The target is a CARD domain-containing protein from Percomorphaceae.

Target sequence: MSPQRLSSVRSEFVKRVSEPDLNQLLDELFQDGIINTEEMETAKTKSRADRAREVIDMVLKKGTQASSSLIAHLHELDPHLYQTLNL

Starting binder: SELEELRREAERIRRILEILFRIVVPIYVILIRAKRERERLREQGIEAGEGGEGGILSDEEVERLKRIRDILFRIIKRYEQELERVERRIRRLQ

Here is the predicted structure of the unmutated complex.
Amino acid sequence: MSPQRLSSVRSEFVKRVSEPDLNQLLDELFQDGIINTEEMETAKTKSRADRAREVIDMVLKKGTQASSSLIAHLHELDPHLYQTLNL
Amino acid sequence: SELEELRREAERIRRILEILFRIVVPIYVILIRAKRERERLREQGIEAGEGGEGGILSDEEVERLKRIRDILFRIIKRYEQELERVERRIRRLQ
Repeated sequence: MSPQRLSSVRSEFVKRVSEPDLNQLLDELFQDGIINTEEMETAKTKSRADRAREVIDMVLKKGTQASSSLIAHLHELDPHLYQTLNL
Repeated sequence: SELEELRREAERIRRILEILFRIVVPIYVILIRAKRERERLREQGIEAGEGGEGGILSDEEVERLKRIRDILFRIIKRYEQELERVERRIRRLQ
């Protein structure tokens, strides 16, 4: 299941995801209405690794719709990372 | 036993959810690509929305896919709720 698969790759996502990818993911999640302005601004104040933890944890808490959105955006934004995570 | 039946039901629901997830993610990908193409055309001054030609989805096709996606998530939510009920009952019986 999408949230369980995303949860299983949390550590690798945090380790590997780039800061530009995270910023783009935050923008896309905001445009999709998955996260609000406060959530996006708070995440952007954090270091790369903490930002990655915030992004994946927010998405996991919000459920399957949020997780599907993140996975789809990652597929389009960074196909290599998507493949490496084996989502 | 009741416990064995519940465990089989939980596994059936998990398989259904896996199938539904495999359907919905490609729909999101299609919608993401359509949004990017519309933004690209808008930056070039080309009016989008009447398309369908050359692989560009029309506004109506995009809205149909959004409706299909929304329906799929409602179905997913119902199965997630049922799985939670089944798993709670399993925990009580263990």

All the structures and effects below are a model's predictions, and none has been checked by experiment.

In silico, Val25Tyr + Arg33Lys should lower affinity for the target. In the starting design, our first template, Val25 rests on the target's Ser68 and Arg33 forms a salt bridge with its Glu76. The candidate has no reliable pose. Tyrosine may be too bulky for valine's place, or the shorter lysine may reach Glu76 less well.

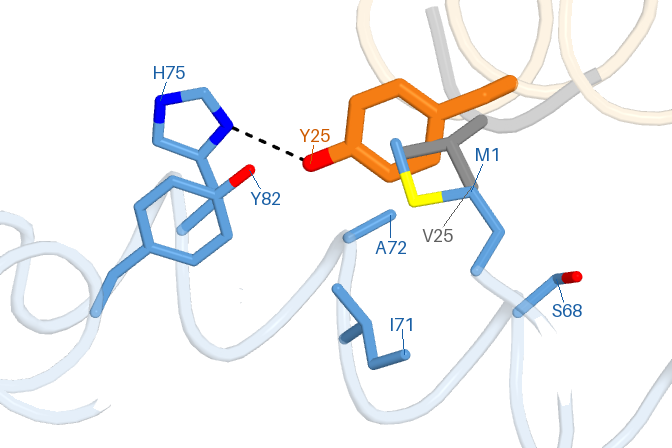
Val25Tyr near the target's Ser68, Ile71 and Ala72, with the old side chain gray, the new one orange and target residues blue. These views use one predicted model apiece and draw its polar contacts as dashes; the discussion ignores those that don't recur across predictions.

For Ile32Tyr + Lys35Gly, predicted affinity is sharply down, and the binding mode is unresolved. The template's Ile32 fits against the target's Ala72, His73 and Glu76, where a large ring could be hard to accommodate. Glycine also gives up Lys35's hydrogen bond to the target's Gln31 and tends to loosen helices.

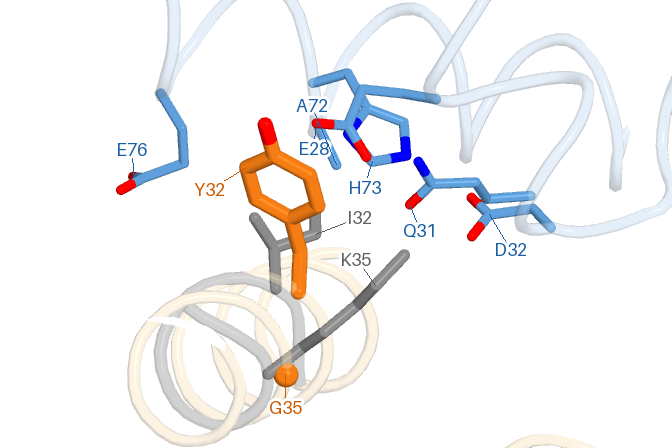
Ile32Tyr + Lys35Gly, overlaid on the template's pose, near the target's Gln31, Ala72, His73 and Glu76.

What Val29Ser + Glu80Ile does to modelled binding is weaken it greatly. Val29 covers the target's Ala72, His75 and Glu76, while Glu80 hydrogen-bonds to its Thr64. Serine offers less nonpolar surface and isoleucine cannot make that bond, so either could explain why the model finds no convincing placement.

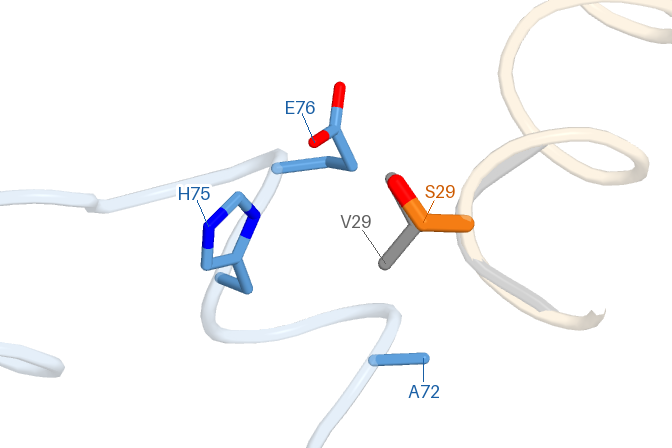
Val29Ser, superimposed on the template's pose, beside the target's Ala72, His75 and Glu76.

Predicted binding by the Tyr28Gln + Lys35Phe variant resembles that of the template, which we keep. Tyr28's packing on the target's Ser68, Ser69 and Ala72 gives way to a glutamine hydrogen bond with Ser69. Phe35 only grazes the target's Gln31, so neither the tyrosine ring nor the lysine's hydrogen bond looks indispensable.

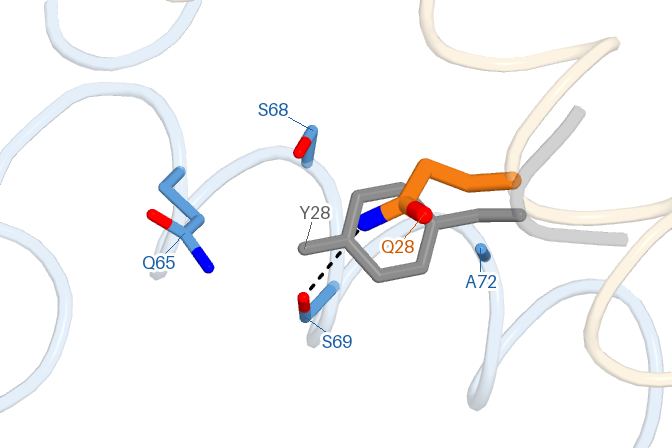
Tyr28Gln beside the target's Ser68, Ser69 and Ala72.

Where Glu18Gln + Phe21Tyr + Glu80Gln is made, computed affinity slips and the pose becomes uncertain. The template's glutamates hydrogen-bond to the target's Met1 backbone and Thr64, and neutral amides may be poorer partners there. Phe21 sits against the target's Ser2, Ser68 and Ile71, where an added hydroxyl could be awkward to bury.

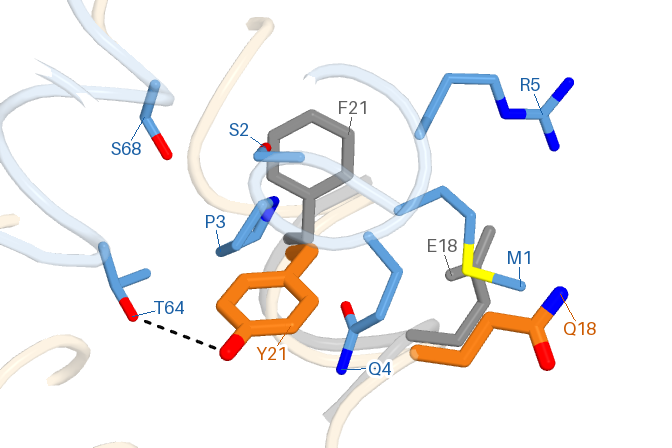
Phe21Tyr + Glu18Gln near the target's Met1, Ser2, Thr64 and Ser68.

The model expects Glu18Lys + Glu80Lys to lower affinity, and cannot settle on a complex. Both swaps reverse a charge and replace a hydrogen-bond acceptor with a donor, which plausibly disrupts the same links to the target's Met1 and Thr64.

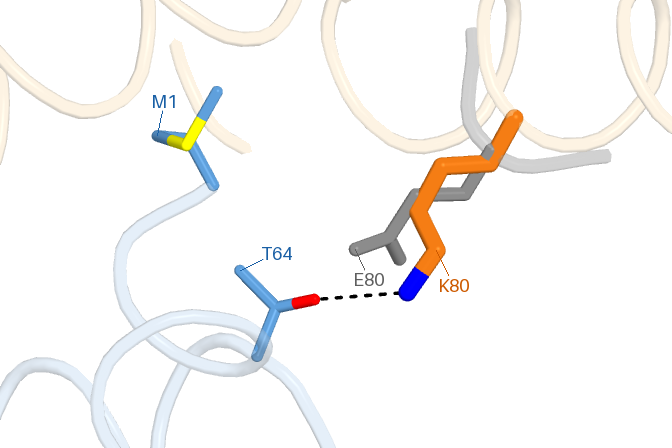
Glu80Lys with the target's Met1 and Thr64.

With Phe21Ile + Tyr79Leu, predicted affinity is up, and this becomes the template. Ile21 keeps the contact with the target's Ser2 but trades Ser68 and Ile71 for Met1 and Thr64. Position 79 has no consistent target contact as either residue. The contacts don't reveal which swap helps.

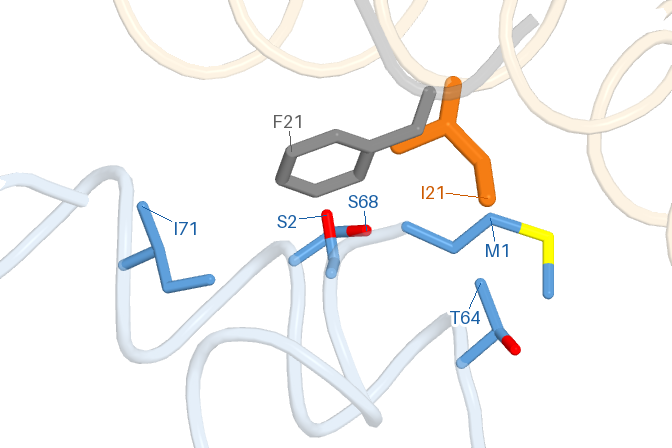
Phe21Ile among the target's Met1, Ser2, Thr64, Ser68 and Ile71.

Arg14Leu + Glu18Met + Glu80Arg weakens modelled binding severely, leaving no trustworthy pose. In this template Arg14 makes no lasting target contact and Glu18 just brushes the target's Met1. That makes Glu80's hydrogen bond to Thr64 the clearest thing at stake, though the three swaps can't be separated.

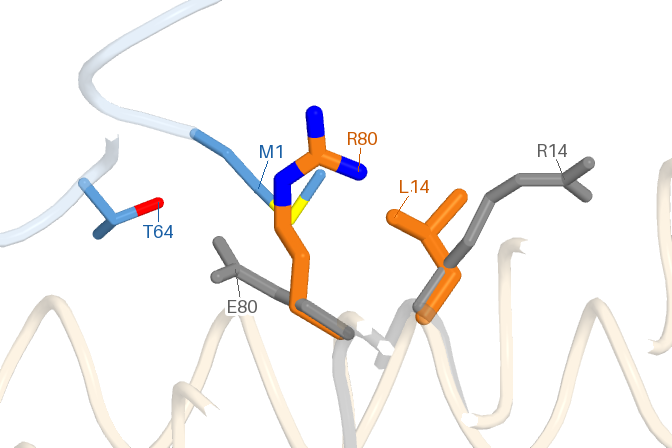
Glu80Arg + Arg14Leu, overlaid on the template's pose, with the target's Met1 and Thr64.

Computed binding by the Arg36Tyr + Phe73Leu variant trails that of the template. Tyr36 hydrogen-bonds to the target's His73 and lies against His73, Glu76 and Leu77, but arginine's salt bridge to Glu76 is gone. Of Phe73's target partners, Thr64, Gln65 and Ser68, leucine retains only Gln65. The binder's Val25 also loses Ser68, and its Tyr28 loses Ser69 and Ala72, so the new contacts apparently don't make up for the old.

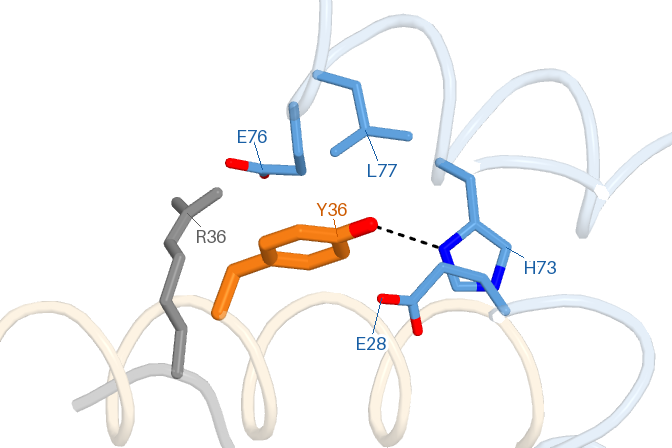
Arg36Tyr near the target's His73, Glu76 and Leu77.

Where Leu17Phe + Lys35Leu + Phe73Pro is made, expected affinity plunges and no dependable pose emerges. Leu17 has no regular target contact, but the template's Lys35 binds the target's Gln31 and forms a salt bridge with its Glu28, which leucine cannot do. Proline removes the ring lying over Thr64, Gln65 and Ser68 and may kink the binder's second helix.

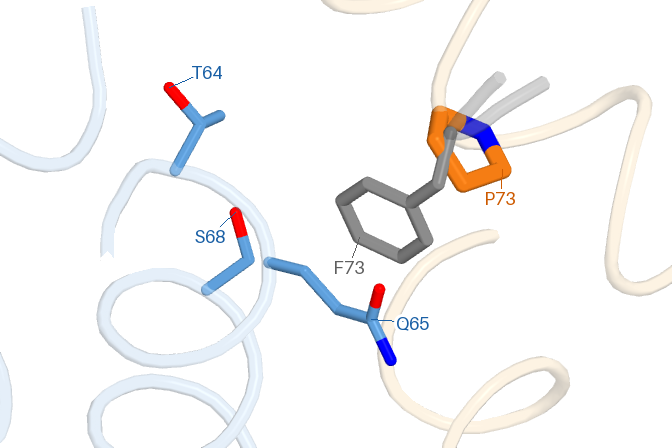
Phe73Pro beside the target's Thr64, Gln65 and Ser68.

In silico, Leu17Phe + Phe73Tyr should lower affinity substantially, again without a clear binding mode. The extra hydroxyl may fit badly against the target's Thr64, Gln65 and Ser68. However, Leu17Phe is shared with the previous candidate and could be the problem in both, perhaps by disturbing the binder's own packing.

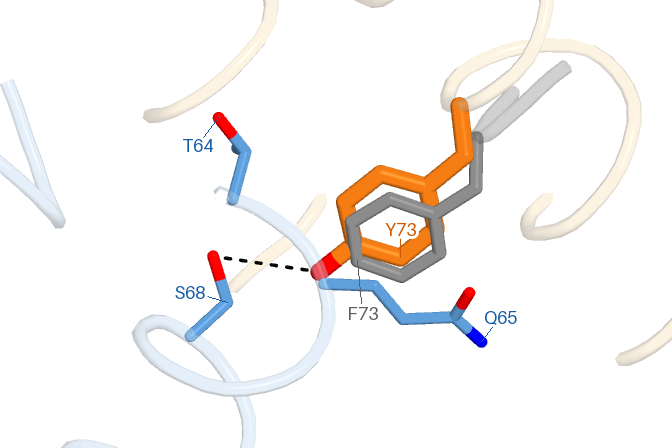
Phe73Tyr beside the target's Thr64, Gln65 and Ser68.

For Tyr28Ala + Ile32Tyr + Lys35Arg, predicted affinity is far down and the placement is unreliable. Alanine removes most of the side chain covering the target's Ser68, Ser69 and Ala72, whereas arginine at least preserves Lys35's charge. Ile32Tyr has now appeared in two large losses, which suggests crowding near the target's Ala72 and His73.

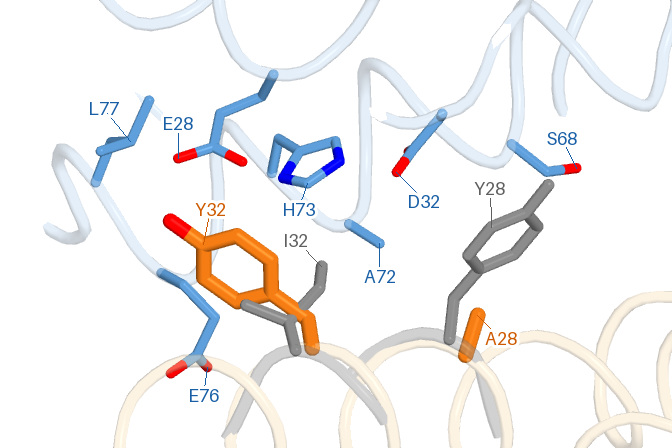
Tyr28Ala + Ile32Tyr, superimposed on the template's pose, near the target's Ser68, Ala72, His73 and Glu76.

What Ile21Phe + Pro26Ala + Glu82Arg does to modelled binding is strengthen it, so this is the new template. The restored Phe21 keeps isoleucine's contacts with the target's Met1, Ser2 and Thr64 and adds Ser67, Ser68 and Ile71. The binder's Glu18 gains a salt bridge to Arg5, and its Val25 picks up Ile71 and Ala72. Positions 26 and 82 have no stable target contact before or after, but removing a proline may let the first helix seat better.

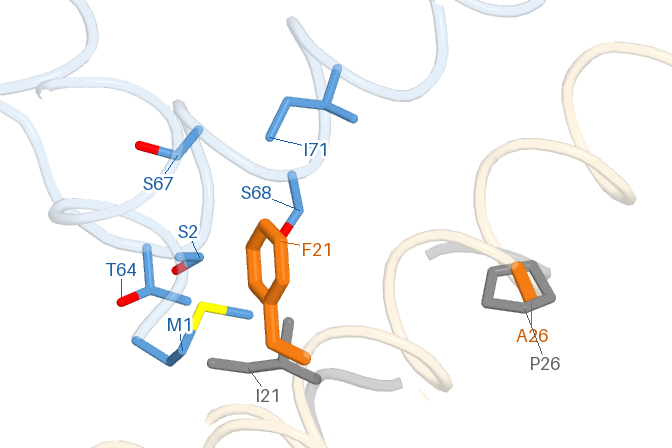
Ile21Phe + Pro26Ala with the target's Met1, Ser2, Thr64, Ser67, Ser68 and Ile71.

Predicted binding by the Phe21Gln + Val29Lys variant falls far behind that of the template. Gln21 still meets the target's Met1 and Thr64 and hydrogen-bonds to the Ser2 backbone, but loses Ser67, Ser68 and Ile71. Lys29 keeps valine's partners and adds a hydrogen bond to the target's His75, while the binder's Glu18 loses Arg5. New hydrogen bonds seem a poor trade for nonpolar side chains at these sheltered sites.

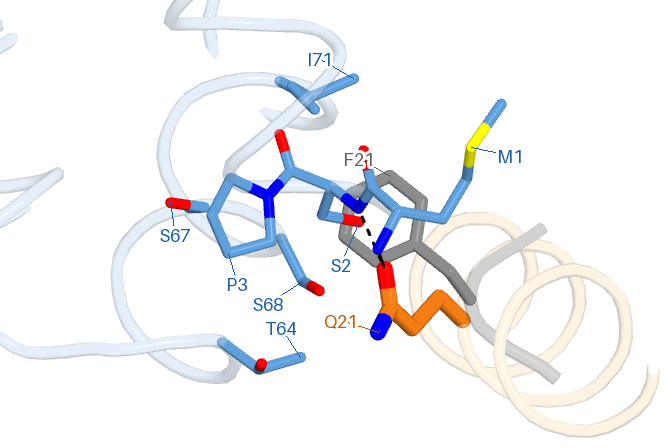
Phe21Gln among the target's Met1, Ser2, Thr64, Ser67, Ser68 and Ile71.

Where Ile32Val + Arg33Tyr + Glu80Met is made, computed affinity drops steeply, with no credible pose. Valine shortens the side chain against the target's Ala72 and His73, tyrosine cannot form the salt bridge to its Glu76, and methionine is a poor hydrogen-bond partner for Thr64. Any of these could contribute.

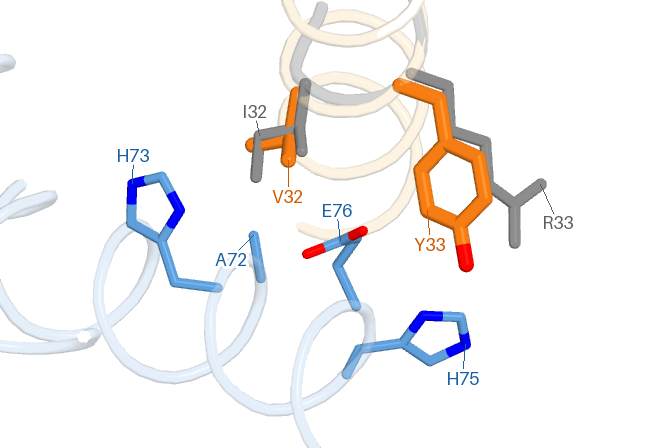
Ile32Val + Arg33Tyr near the target's Ala72, His73, His75 and Glu76.

The model expects Lys35Leu + Glu80Ile to lower affinity a great deal, and leaves the binding mode undetermined. Both swaps remove hydrogen-bonding groups, facing the target's Gln31 and Thr64 respectively. Since an earlier candidate tolerates phenylalanine at 35, Glu80Ile is the likelier cause.

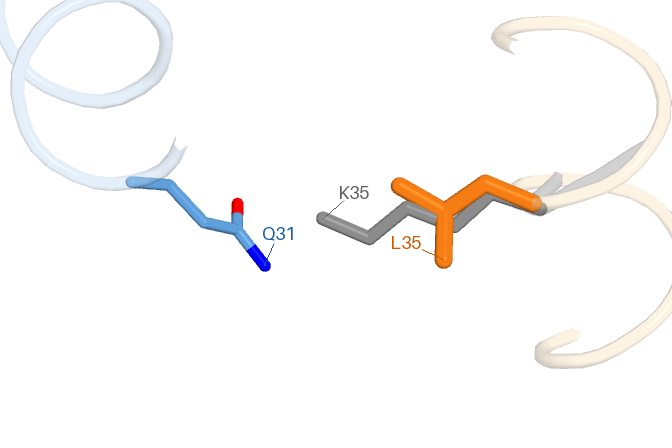
Lys35Leu, overlaid on the template's pose, with the target's Gln31.

With Glu18Asp + Tyr28Phe, predicted affinity is about flat, and the template stays. Phe28 covers the target's Ser68, Ser69 and Ala72 just as tyrosine does, so the hydroxyl seems unnecessary. Asp18 hydrogen-bonds to the target's Met1 backbone in place of glutamate's Met1 packing and Arg5 salt bridge.

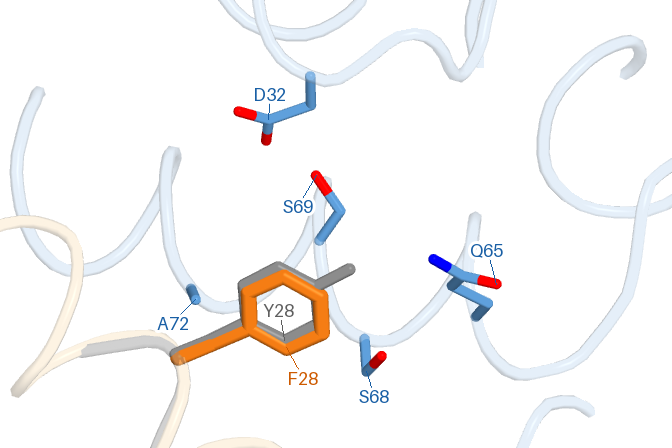
Tyr28Phe beside the target's Ser68, Ser69 and Ala72.

Glu18Asp + Phe21Leu leaves modelled binding roughly as it is, so neither swap is carried forward. This time Asp18 keeps the salt bridge to the target's Arg5. Leu21 reaches only Met1 and Ser2, while the binder's Phe73 loses Ser68 and its Ile76 loses Thr64. The contacts don't explain why these losses cost so little.

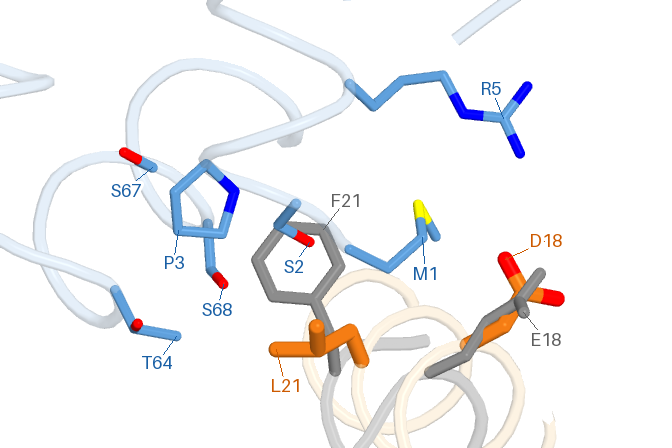
Phe21Leu + Glu18Asp near the target's Met1, Ser2, Arg5 and Ser68.

Predicted binding by the Tyr28Leu + Phe73Leu variant surpasses that of the template, and both swaps are kept. Leu28 holds the target's Ser68 and Ala72 but lets go of Ser69, and Leu73 retains Gln65 while losing Thr64 and Ser68. Contacts alone don't account for the gain, though leucines favor helices and may fit together more easily. Phe73Leu also appears in the weaker Arg36Tyr candidate, so either Arg36Tyr is responsible there or the effect depends on context.

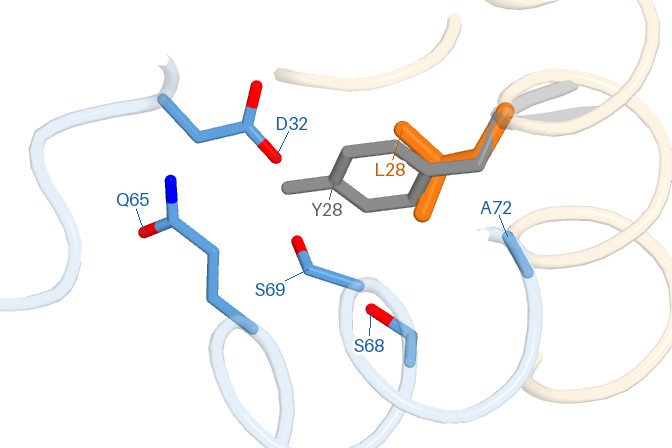
Tyr28Leu beside the target's Ser68, Ser69 and Ala72.

That candidate is the best overall. It carries Pro26Ala + Tyr28Leu + Phe73Leu + Tyr79Leu + Glu82Arg, has a confidently modelled interface, and is predicted to bind far better than the starting design.

Final binder: SELEELRREAERIRRILEILFRIVVAILVILIRAKRERERLREQGIEAGEGGEGGILSDEEVERLKRIRDILLRIIKRLEQRLERVERRIRRLQ

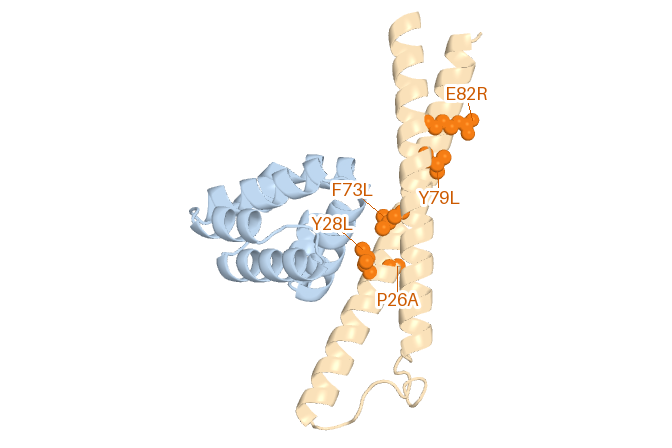
The final complex, with the target pale blue, the binder pale orange and side chains that differ from the start as orange spheres.

So what does this target want? The predictions favor a nonpolar stripe, formed by binder positions 21, 25, 28, 29 and 32, along the target helix that runs from Thr64 to Glu76. Phenylalanine at 21 reaches furthest, from the target's Met1 to Ile71, though leucine and isoleucine are workable. Compact valines suit 25 and 29, and isoleucine suits 32. Position 28 is more forgiving, with leucine in the best design and phenylalanine or glutamine tolerated. On the second helix, the binder's Leu73 and Ile76 cover the target's Gln65 and Thr64.

Around that stripe, the model favors an acid at 18 near the target's Met1 and Arg5, arginines at 33 and 36 facing its Glu76, and glutamate at 80 for Thr64. Every candidate that replaces Glu80 is predicted to bind worse, while Lys35's bond to Gln31 looks optional.

The predictions argue against tyrosine at 25 or 32, polar side chains at 21 or 29, phenylalanine at 17, proline or tyrosine at 73, and giving up the arginine salt bridges. Because swaps always come in groups here, each of these preferences is an inference rather than an isolated effect.